# Tuning an antibody Fv against Neurospora crassa Trm112

The target was multifunctional methyltransferase subunit Trm112 from Neurospora crassa: MKVMTLNFLTCAVKNCKSSNDSFPLHPKEAELAKDDIEINPQLLINVLPRIDWAALRTTSTELGFPTLPEQPPSPEDLQSDEALLKELHELLMETQMMEGKLVCGHCGHEYAVKNGVANFLLPSHLV

The starting Fv, with heavy (HC) and light (LC) chains each numbered sequentially, was: VH: EVQLVQSGAEVKKPGSSVKVSCKASGYREIVKGIHWVRQAPGQGLEWIGEIHIFSGDTKYNQKFKDRATLTVDKSTSTAYMELSSLRSEDTAVYYCARPKFAGPDNFLGVWGQGTLVTVSS VL: DIQMTQSPSSVSASVGDRVTITCKASQSISDYLAWYQQKPGKSPKLLIYKASNLASGVPSRFSDSGSGTDFTLTISSLQPEDFATYFCQQDYSLPLTFGGGTKVEIK

The predicted pose of the binder on its target:
Amino acid sequence: MKVMTLNFLTCAVKNCKSSNDSFPLHPKEAELAKDDIEINPQLLINVLPRIDWAALRTTSTELGFPTLPEQPPSPEDLQSDEALLKELHELLMETQMMEGKLVCGHCGHEYAVKNGVANFLLPSHLV
Amino acid sequence: EVQLVQSGAEVKKPGSSVKVSCKASGYREIVKGIHWVRQAPGQGLEWIGEIHIFSGDTKYNQKFKDRATLTVDKSTSTAYMELSSLRSEDTAVYYCARPKFAGPDNFLGVWGQGTLVTVSS
Amino acid sequence: DIQMTQSPSSVSASVGDRVTITCKASQSISDYLAWYQQKPGKSPKLLIYKASNLASGVPSRFSDSGSGTDFTLTISSLQPEDFATYFCQQDYSLPLTFGGGTKVEIK
Repeated sequence: MKVMTLNFLTCAVKNCKSSNDSFPLHPKEAELAKDDIEINPQLLINVLPRIDWAALRTTSTELGFPTLPEQPPSPEDLQSDEALLKELHELLMETQMMEGKLVCGHCGHEYAVKNGVANFLLPSHLV
Repeated sequence: EVQLVQSGAEVKKPGSSVKVSCKASGYREIVKGIHWVRQAPGQGLEWIGEIHIFSGDTKYNQKFKDRATLTVDKSTSTAYMELSSLRSEDTAVYYCARPKFAGPDNFLGVWGQGTLVTVSS
Repeated sequence: DIQMTQSPSSVSASVGDRVTITCKASQSISDYLAWYQQKPGKSPKLLIYKASNLASGVPSRFSDSGSGTDFTLTISSLQPEDFATYFCQQDYSLPLTFGGGTKVEIK
């Protein structure tokens, strides 16, 4: 599962759907892998407005990345700052969570990640 | 599975240098670095420093700052520890190790097999 | 640097005994403590991390108690494969520092 995918996942437990603490899910006991993917600056420019930047800062710090700036970069920043472009490409496109768990900040439910696949199947009593 | 494979045992003379390699296989470490820890015969463990494979950023135990150099070859996923001005008290098994999990913590879940460095005249 | 003091330096015990090993930090380290097992001629193996978390594949007879400065590793029923040296380690601040070790011998 790509690290970018964390930015679009919310807790699936019924009572969490109205809570602000159900997003983002928090990675725990994570094992990461890197895929070599060719940099595509235009893809990052197109995706960045869809990213919840505060959530990305939270989850990337929990995974041990250097803390991201408080403000998201502009398209101009991505075009002029090669180091920043490479950092975001590595984090968003090349980094995969292979093992571990995603934990809801509201209810504490744990979603397993095994072999790069997150399991969102819930026991019947939580649906 | 991540494995760390170290270079073989070495015998060195006082005043010389040694360079130990540590090759990572399996998943590439992209967030946490490679730590170096040594163990003299019959003694405890001593942390030398840490290097991050992709950034090349290093942190050293001040005790070793002037003699230890940590480097990395990203293309081969190999970390190196060089210790200069060797003395007999540098005789030890040198380990590379890393955290198993991504995150800020340094609980070392993956260890190399160790490299015995013997310093004798 | 934070000093980590282990006691005892060695213990002789029989299979089935309860064994306790203590680790004391020279200042509070909160719960940033790990325990390692090392068998003769082998690399250290992580047993417990962040004071209370059992590493994968480690038997439930191993446990930790304590926080701040005083920590105790307990082996509730010693097995023949538990013959080893045990080390604590703090990750509260750099440099990472280790206890002097406790050798567990089976009689």

Nothing was measured in a lab: the structures were predicted, and each effect was judged from the computed interface.

1. HC E29K + L108F left predicted binding unchanged. In CDR-H1, HC E29 had lacked a stable partner, whereas the lysine formed a salt bridge with target E31, and neighboring HC R28 gained hydrogen bonds to the backbone of target K34. HC 108 stayed out of contact. The added bonds brought no net benefit, so the starting design remained the incumbent.

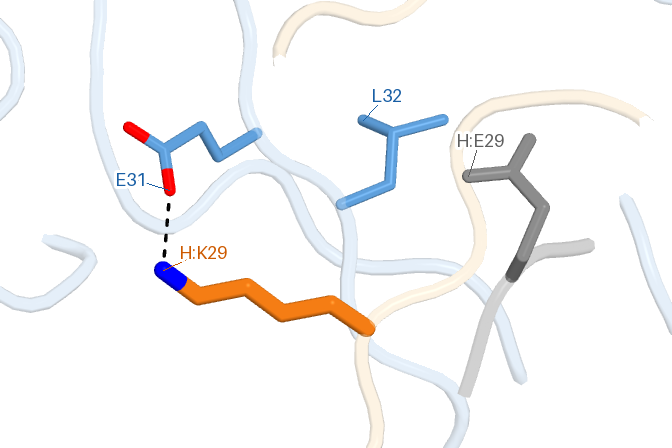
HC E29K near target E31 and L32, with the old binder overlaid on the new pose, the old side chain gray, the new one orange and target residues blue. Here and below, any dashes link polar atoms that lie close in one sampled model; a bond that most other predictions lack is treated as absent in the text.

2. HC Y27V + F54D had higher predicted affinity and became the incumbent. HC Y27 had rested against target M98, and HC F54 against target K34. Both contacts disappeared, and the new CDR-H2 aspartate sat near the similarly charged target E90. These contacts did not explain the gain.

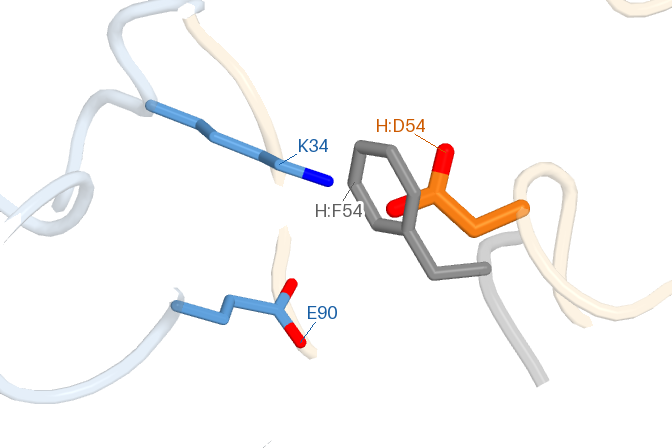
HC F54D with target K34 and E90.

3. HC E29L + D54K was predicted to be neutral and was not kept. HC K54 turned the repulsion from target E90 into a salt bridge but approached the positive target K34, so the two effects may have offset each other. HC L29, like the glutamate before it, only grazed the target, while HC I30 gained a backbone hydrogen bond with target L32.

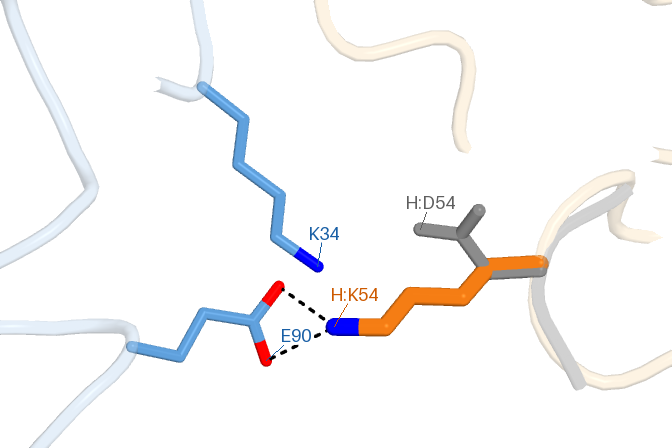
HC D54K with target K34 and E90.

4. HC E29K + D54F underperformed the incumbent in silico. The phenylalanine removed the negative charge near target E90 and lay against that residue, a poor chemical match for a nonpolar ring. HC K29 only brushed target K34, without the salt bridge seen in mutant 1. Neither replacement could be blamed alone.

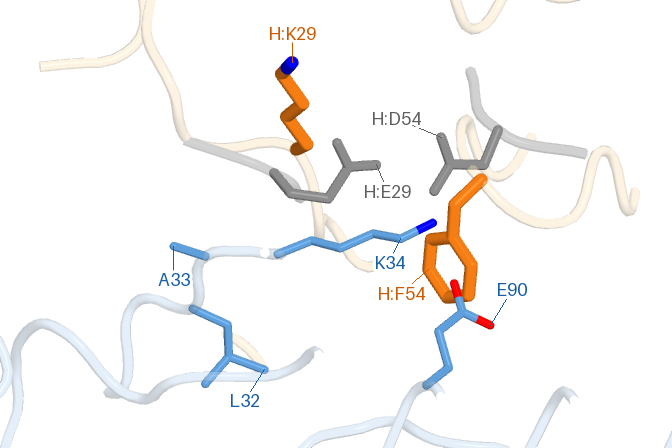
HC D54F and E29K with target L32, A33, K34 and E90.

5. With HC R28L + P104Q, predicted binding was reduced. HC R28 had leaned on target A33, whereas leucine scarcely reached target K34. In CDR-H3, glutamine replaced the proline's glancing contacts with a hydrogen bond to the backbone of target T61 and packing against G64. The binder also shifted on the target, making the loss hard to assign.

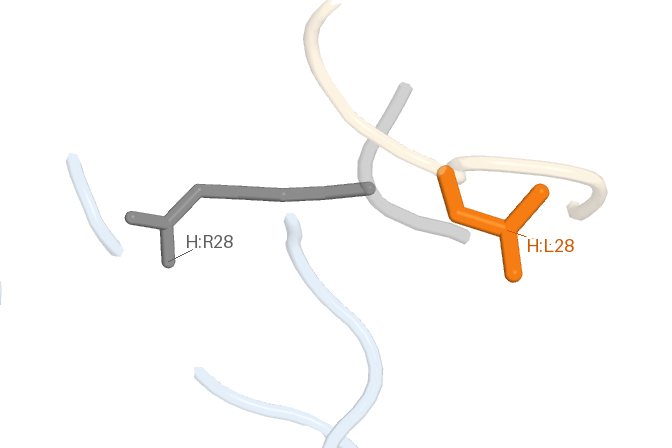
HC R28L, with the old binder overlaid on the new pose and no target residue near enough to draw.

6. HC V31Y + K100N was predicted to be strongly deleterious. HC V31 had sat against target F65, and HC K100 against target E31. The mutant could not be placed reliably on the target, so its contacts were unknown. Crowding by the tyrosine, or loss of a positive charge beside the glutamate, may have contributed.

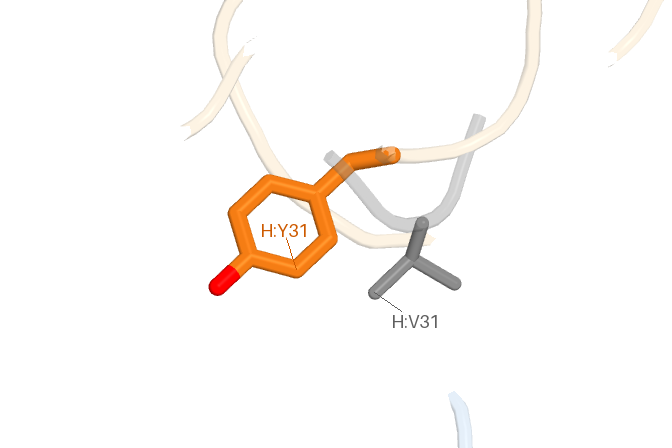
HC V31Y, with the old binder overlaid on the new pose and no target residue within drawing range.

7. HC G33Y + D54K outperformed the incumbent in silico and took its place. The binder settled differently, with HC K54 forming a salt bridge to target E90 and touching P66, while HC Y33 just reached target G64. HC K32 gained a hydrogen bond to the backbone of target L63 as HC G103 lost its own. Since HC D54K had also appeared in neutral mutant 3, the gain may have depended on the tyrosine or the combination.

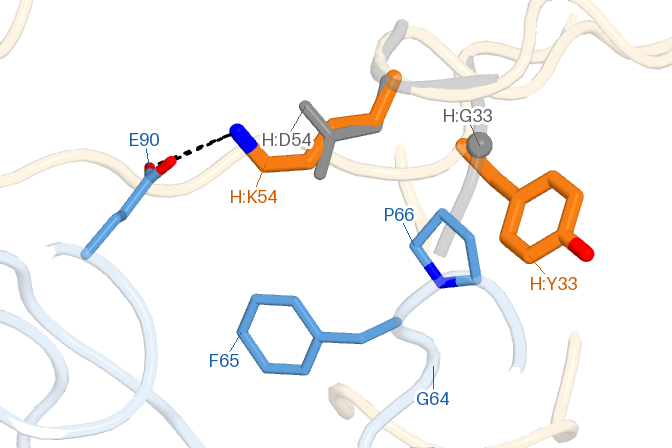
HC D54K and G33Y with target G64, F65, P66 and E90, the old binder overlaid on the new pose.

8. HC K32L + LC D91Y improved predicted binding, and both replacements were carried forward. Leucine gave up the lysine's hydrogen bond to target L63 but still covered G64 and F65, a patch plausibly better suited to an uncharged side chain. HC I30 gained a backbone hydrogen bond with target L32, while HC K100 lost a salt bridge to target E31. LC 91 had no lasting contact before or after, though an indirect contribution remained possible.

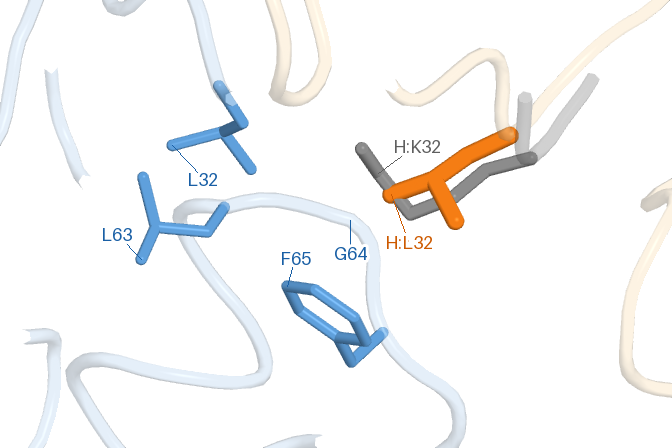
HC K32L with target L32, L63, G64 and F65.

9. For HC H52E + A102W, predicted affinity was far lower. HC H52 had hydrogen-bonded to the backbone of target G64 and touched P66. HC A102 had paired with the backbone of target A30 and nestled against L32. No dependable pose emerged for the mutant, but the tryptophan may have been too large, or the glutamate unable to donate the histidine's hydrogen bond.

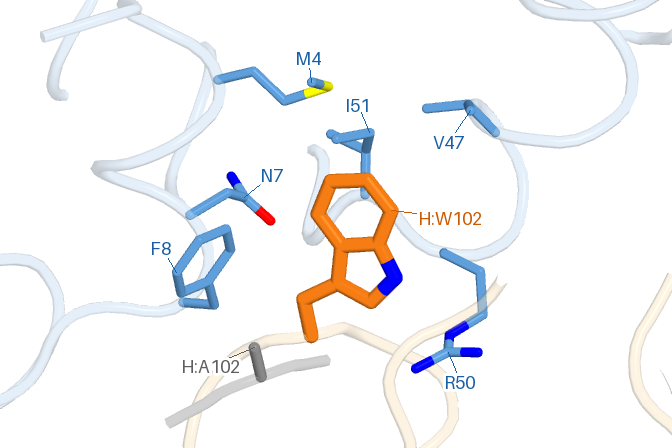
HC A102W with target M4, N7, F8, V47, R50 and I51, the old binder overlaid on the new pose.

10. HC E29K + Y33L matched the incumbent in silico and was not adopted. HC K29 turned a like-charge pairing with target E31 into a salt bridge, but HC F101 lost contact with target A30 and E31. HC L33 also lost the tyrosine's faint touch on target G64. As in mutant 1, this salt bridge came with no overall gain.

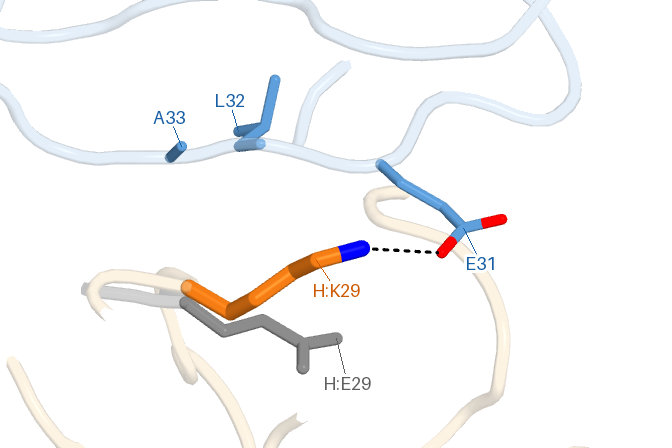
HC E29K with target E31, L32 and A33.

11. HC I30F + F101Y sharply reduced predicted binding. HC F30 retained the isoleucine's backbone bond and its contacts with target L32, A33, K34 and T95, and additionally reached F65 and E90. However, HC K54 came away from target F65 and P66, and HC Y101 kept target E29 but lost A30 and E31. Extra bulk at either position may have disturbed the surrounding fit.

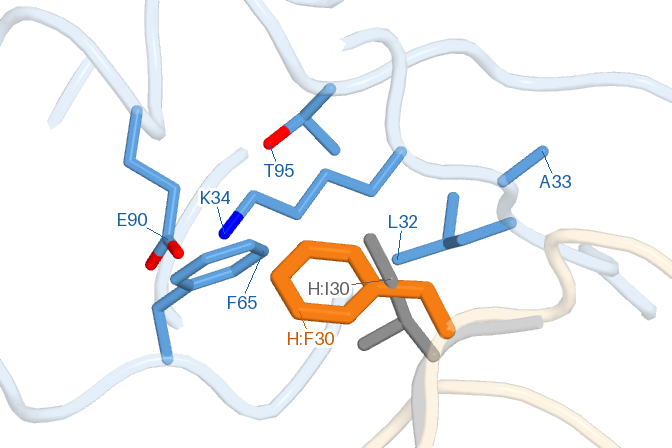
HC I30F with target L32, A33, K34, F65, E90 and T95.

12. HC R28N + L32F gave lower predicted affinity. Asparagine preserved the backbone pairing with target K34 and added a hydrogen bond, while phenylalanine extended the leucine's contacts to target L32 and L63. Meanwhile HC K54, S55 and F101 lost contact with target F65, P66 and E31, respectively. Local gains again seemed to cost packing elsewhere.

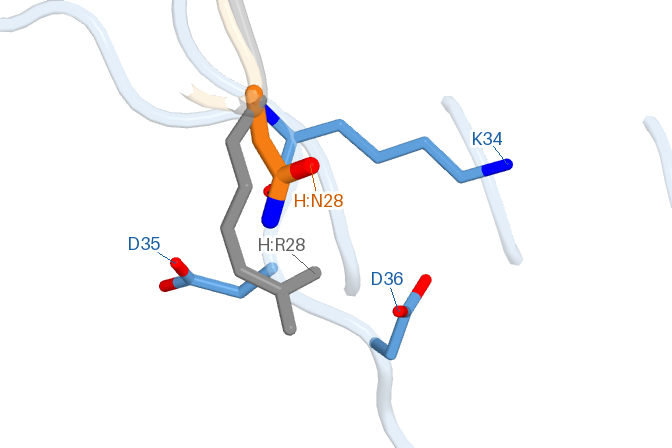
HC R28N with target K34, D35 and D36.

13. HC R28Y + A102Y was predicted to be deleterious. The tyrosines kept the existing backbone bonds to target K34 and A30, and HC Y102 lay against target E31, L32 and L63. HC I30, however, lost both its backbone bond and its packing with target L32. One possible reading was that the ring at HC 102 competed for the same surface.

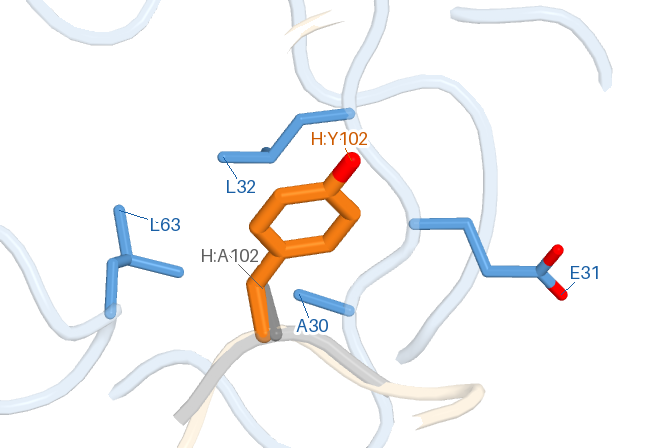
HC A102Y with target A30, E31, L32 and L63.

14. After HC E29F + G103Y, predicted binding was unchanged, and the incumbent stayed. HC F29 removed the like charge near target E31 and met A33 and M98. HC Y103 traded the glycine's backbone bond to target L63 for packing against L63 and G64. HC F101 and A102 both lost packing against target A30, perhaps canceling any benefit.

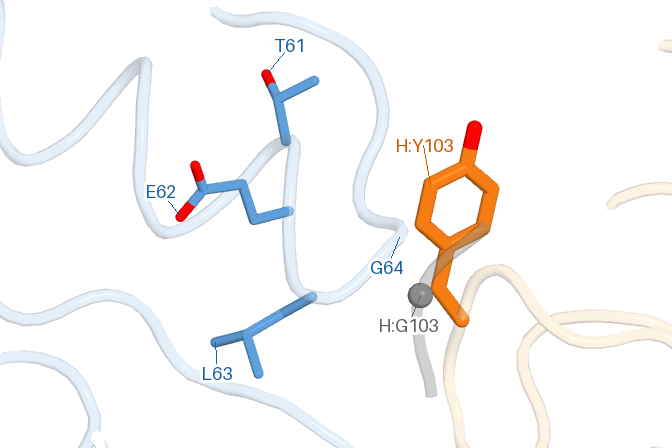
HC G103Y with target T61, E62, L63 and G64.

15. HC K54F + P104Y had slightly higher predicted affinity and became the incumbent. HC F54 surrendered the salt bridge to target E90 but stayed against F65 and P66, more natural partners for a ring than it had found in mutant 4. Where proline had only skimmed target E62, HC Y104 covered target T61, E62 and G64 and hydrogen-bonded to the T61 backbone. Either replacement could have supplied the small gain.

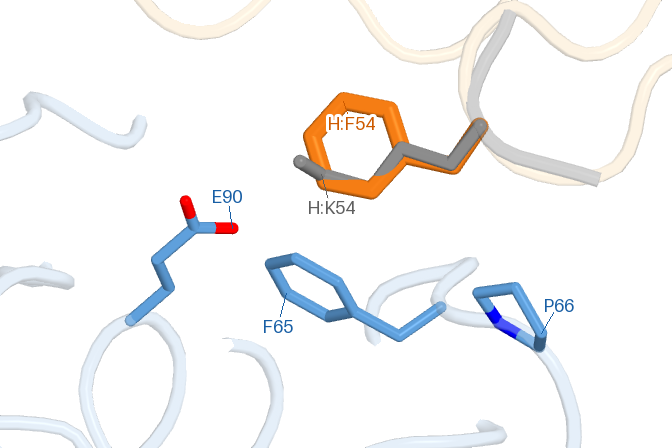
HC K54F with target F65, P66 and E90.

16. HC D105T + LC Y32D underperformed in silico. Neither position held a consistent target contact before or after. Even so, HC Y104 lost its hydrogen bond to target T61, and HC F101 and A102 lost target E31 and L63, respectively. This suggested that one or both original residues helped hold CDR-H3 in shape.

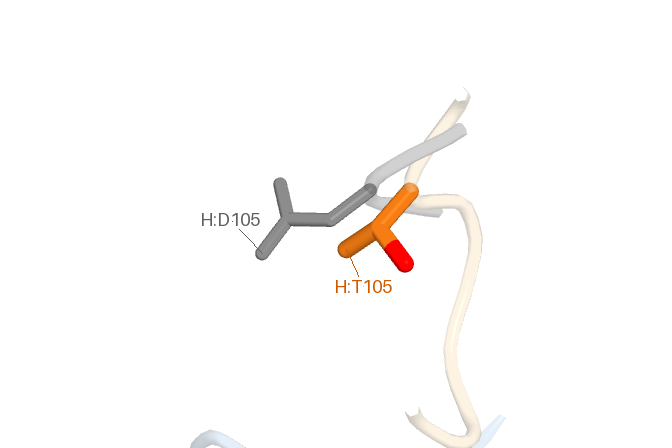
HC D105T, with no target residue close enough to draw.

17. HC R28T + H52N slightly reduced predicted binding. Both positions kept their hydrogen bonds, to the backbones of target K34 and G64, respectively. The smaller side chains no longer packed against target K34 and P66, and HC Y104 lost packing against target T61. Retained bonds with thinner packing were consistent with a mild loss.

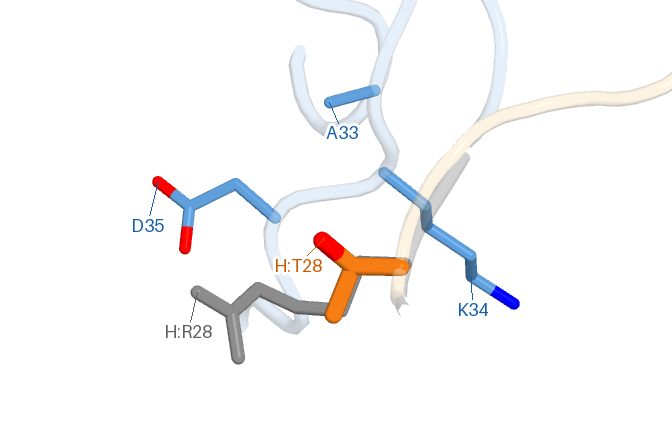
HC R28T with target A33, K34 and D35.

18. HC F54I + G103Q was predicted to be deleterious. Isoleucine maintained the contacts with target F65 and P66. Glutamine exchanged the glycine's bond to target L63 for hydrogen bonds to the backbones of P27, E29, A30 and E62, but adjacent HC A102 lost packing against target A30 and L63. Accommodating a long polar side chain may have cost more than those bonds returned.

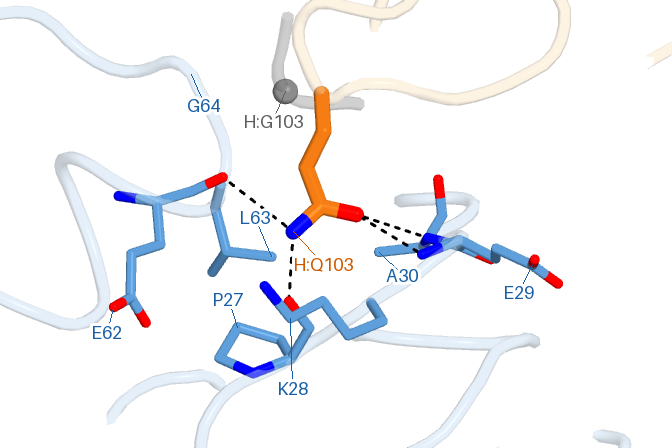
HC G103Q with target P27, K28, E29, A30, E62, L63 and G64.

The best design overall was mutant 15, which far outperformed the starting design in silico. It carried HC Y27V + K32L + G33Y + P104Y and LC D91Y, with HC 54 back at its original phenylalanine. Its sequence was: VH: EVQLVQSGAEVKKPGSSVKVSCKASGVREIVLYIHWVRQAPGQGLEWIGEIHIFSGDTKYNQKFKDRATLTVDKSTSTAYMELSSLRSEDTAVYYCARPKFAGYDNFLGVWGQGTLVTVSS VL: DIQMTQSPSSVSASVGDRVTITCKASQSISDYLAWYQQKPGKSPKLLIYKASNLASGVPSRFSDSGSGTDFTLTISSLQPEDFATYFCQQYYSLPLTFGGGTKVEIK

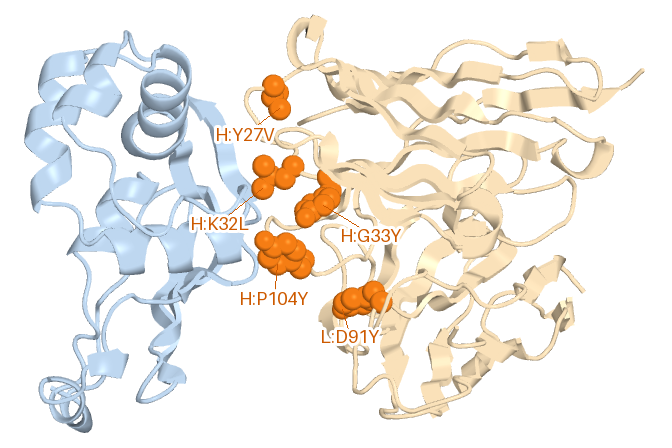
The whole final complex, with the target pale blue, the binder pale orange and side chains that differ from the start shown as orange spheres.

Against this target, the predictions favored a heavy-chain interface built on hydrogen bonds to the target's backbone. The main chains of HC R28, I30, A102 and G103 paired with target K34, L32, A30 and L63, respectively, while HC H52 and Y104 bonded to target G64 and T61.

Around those bonds, they favored closely fitted, largely nonpolar packing. That meant medium-sized aliphatic side chains at HC 30, against target L32 to K34 and T95, and at HC 32, against target G64 and F65. It meant small residues at HC 102 and 103, and rings nearby: HC H52 on target P66, HC F54 on target F65 and P66, HC F101 on target E29 and E31, and HC Y104 over target T61, E62 and G64. Lysine also served at HC 54, where the preference appeared to depend on context.

Because replacements came in pairs, each single-position preference remained an inference. With that caveat, the predictions argued against large aromatics at HC 30, 31, 32 and 102, against replacing HC H52, and against disturbing the apparent loop supports HC D105 and LC Y32. They showed no reward for a salt bridge from HC 29 to target E31, and generally favored preserving the fit of neighboring residues over adding contacts at one site.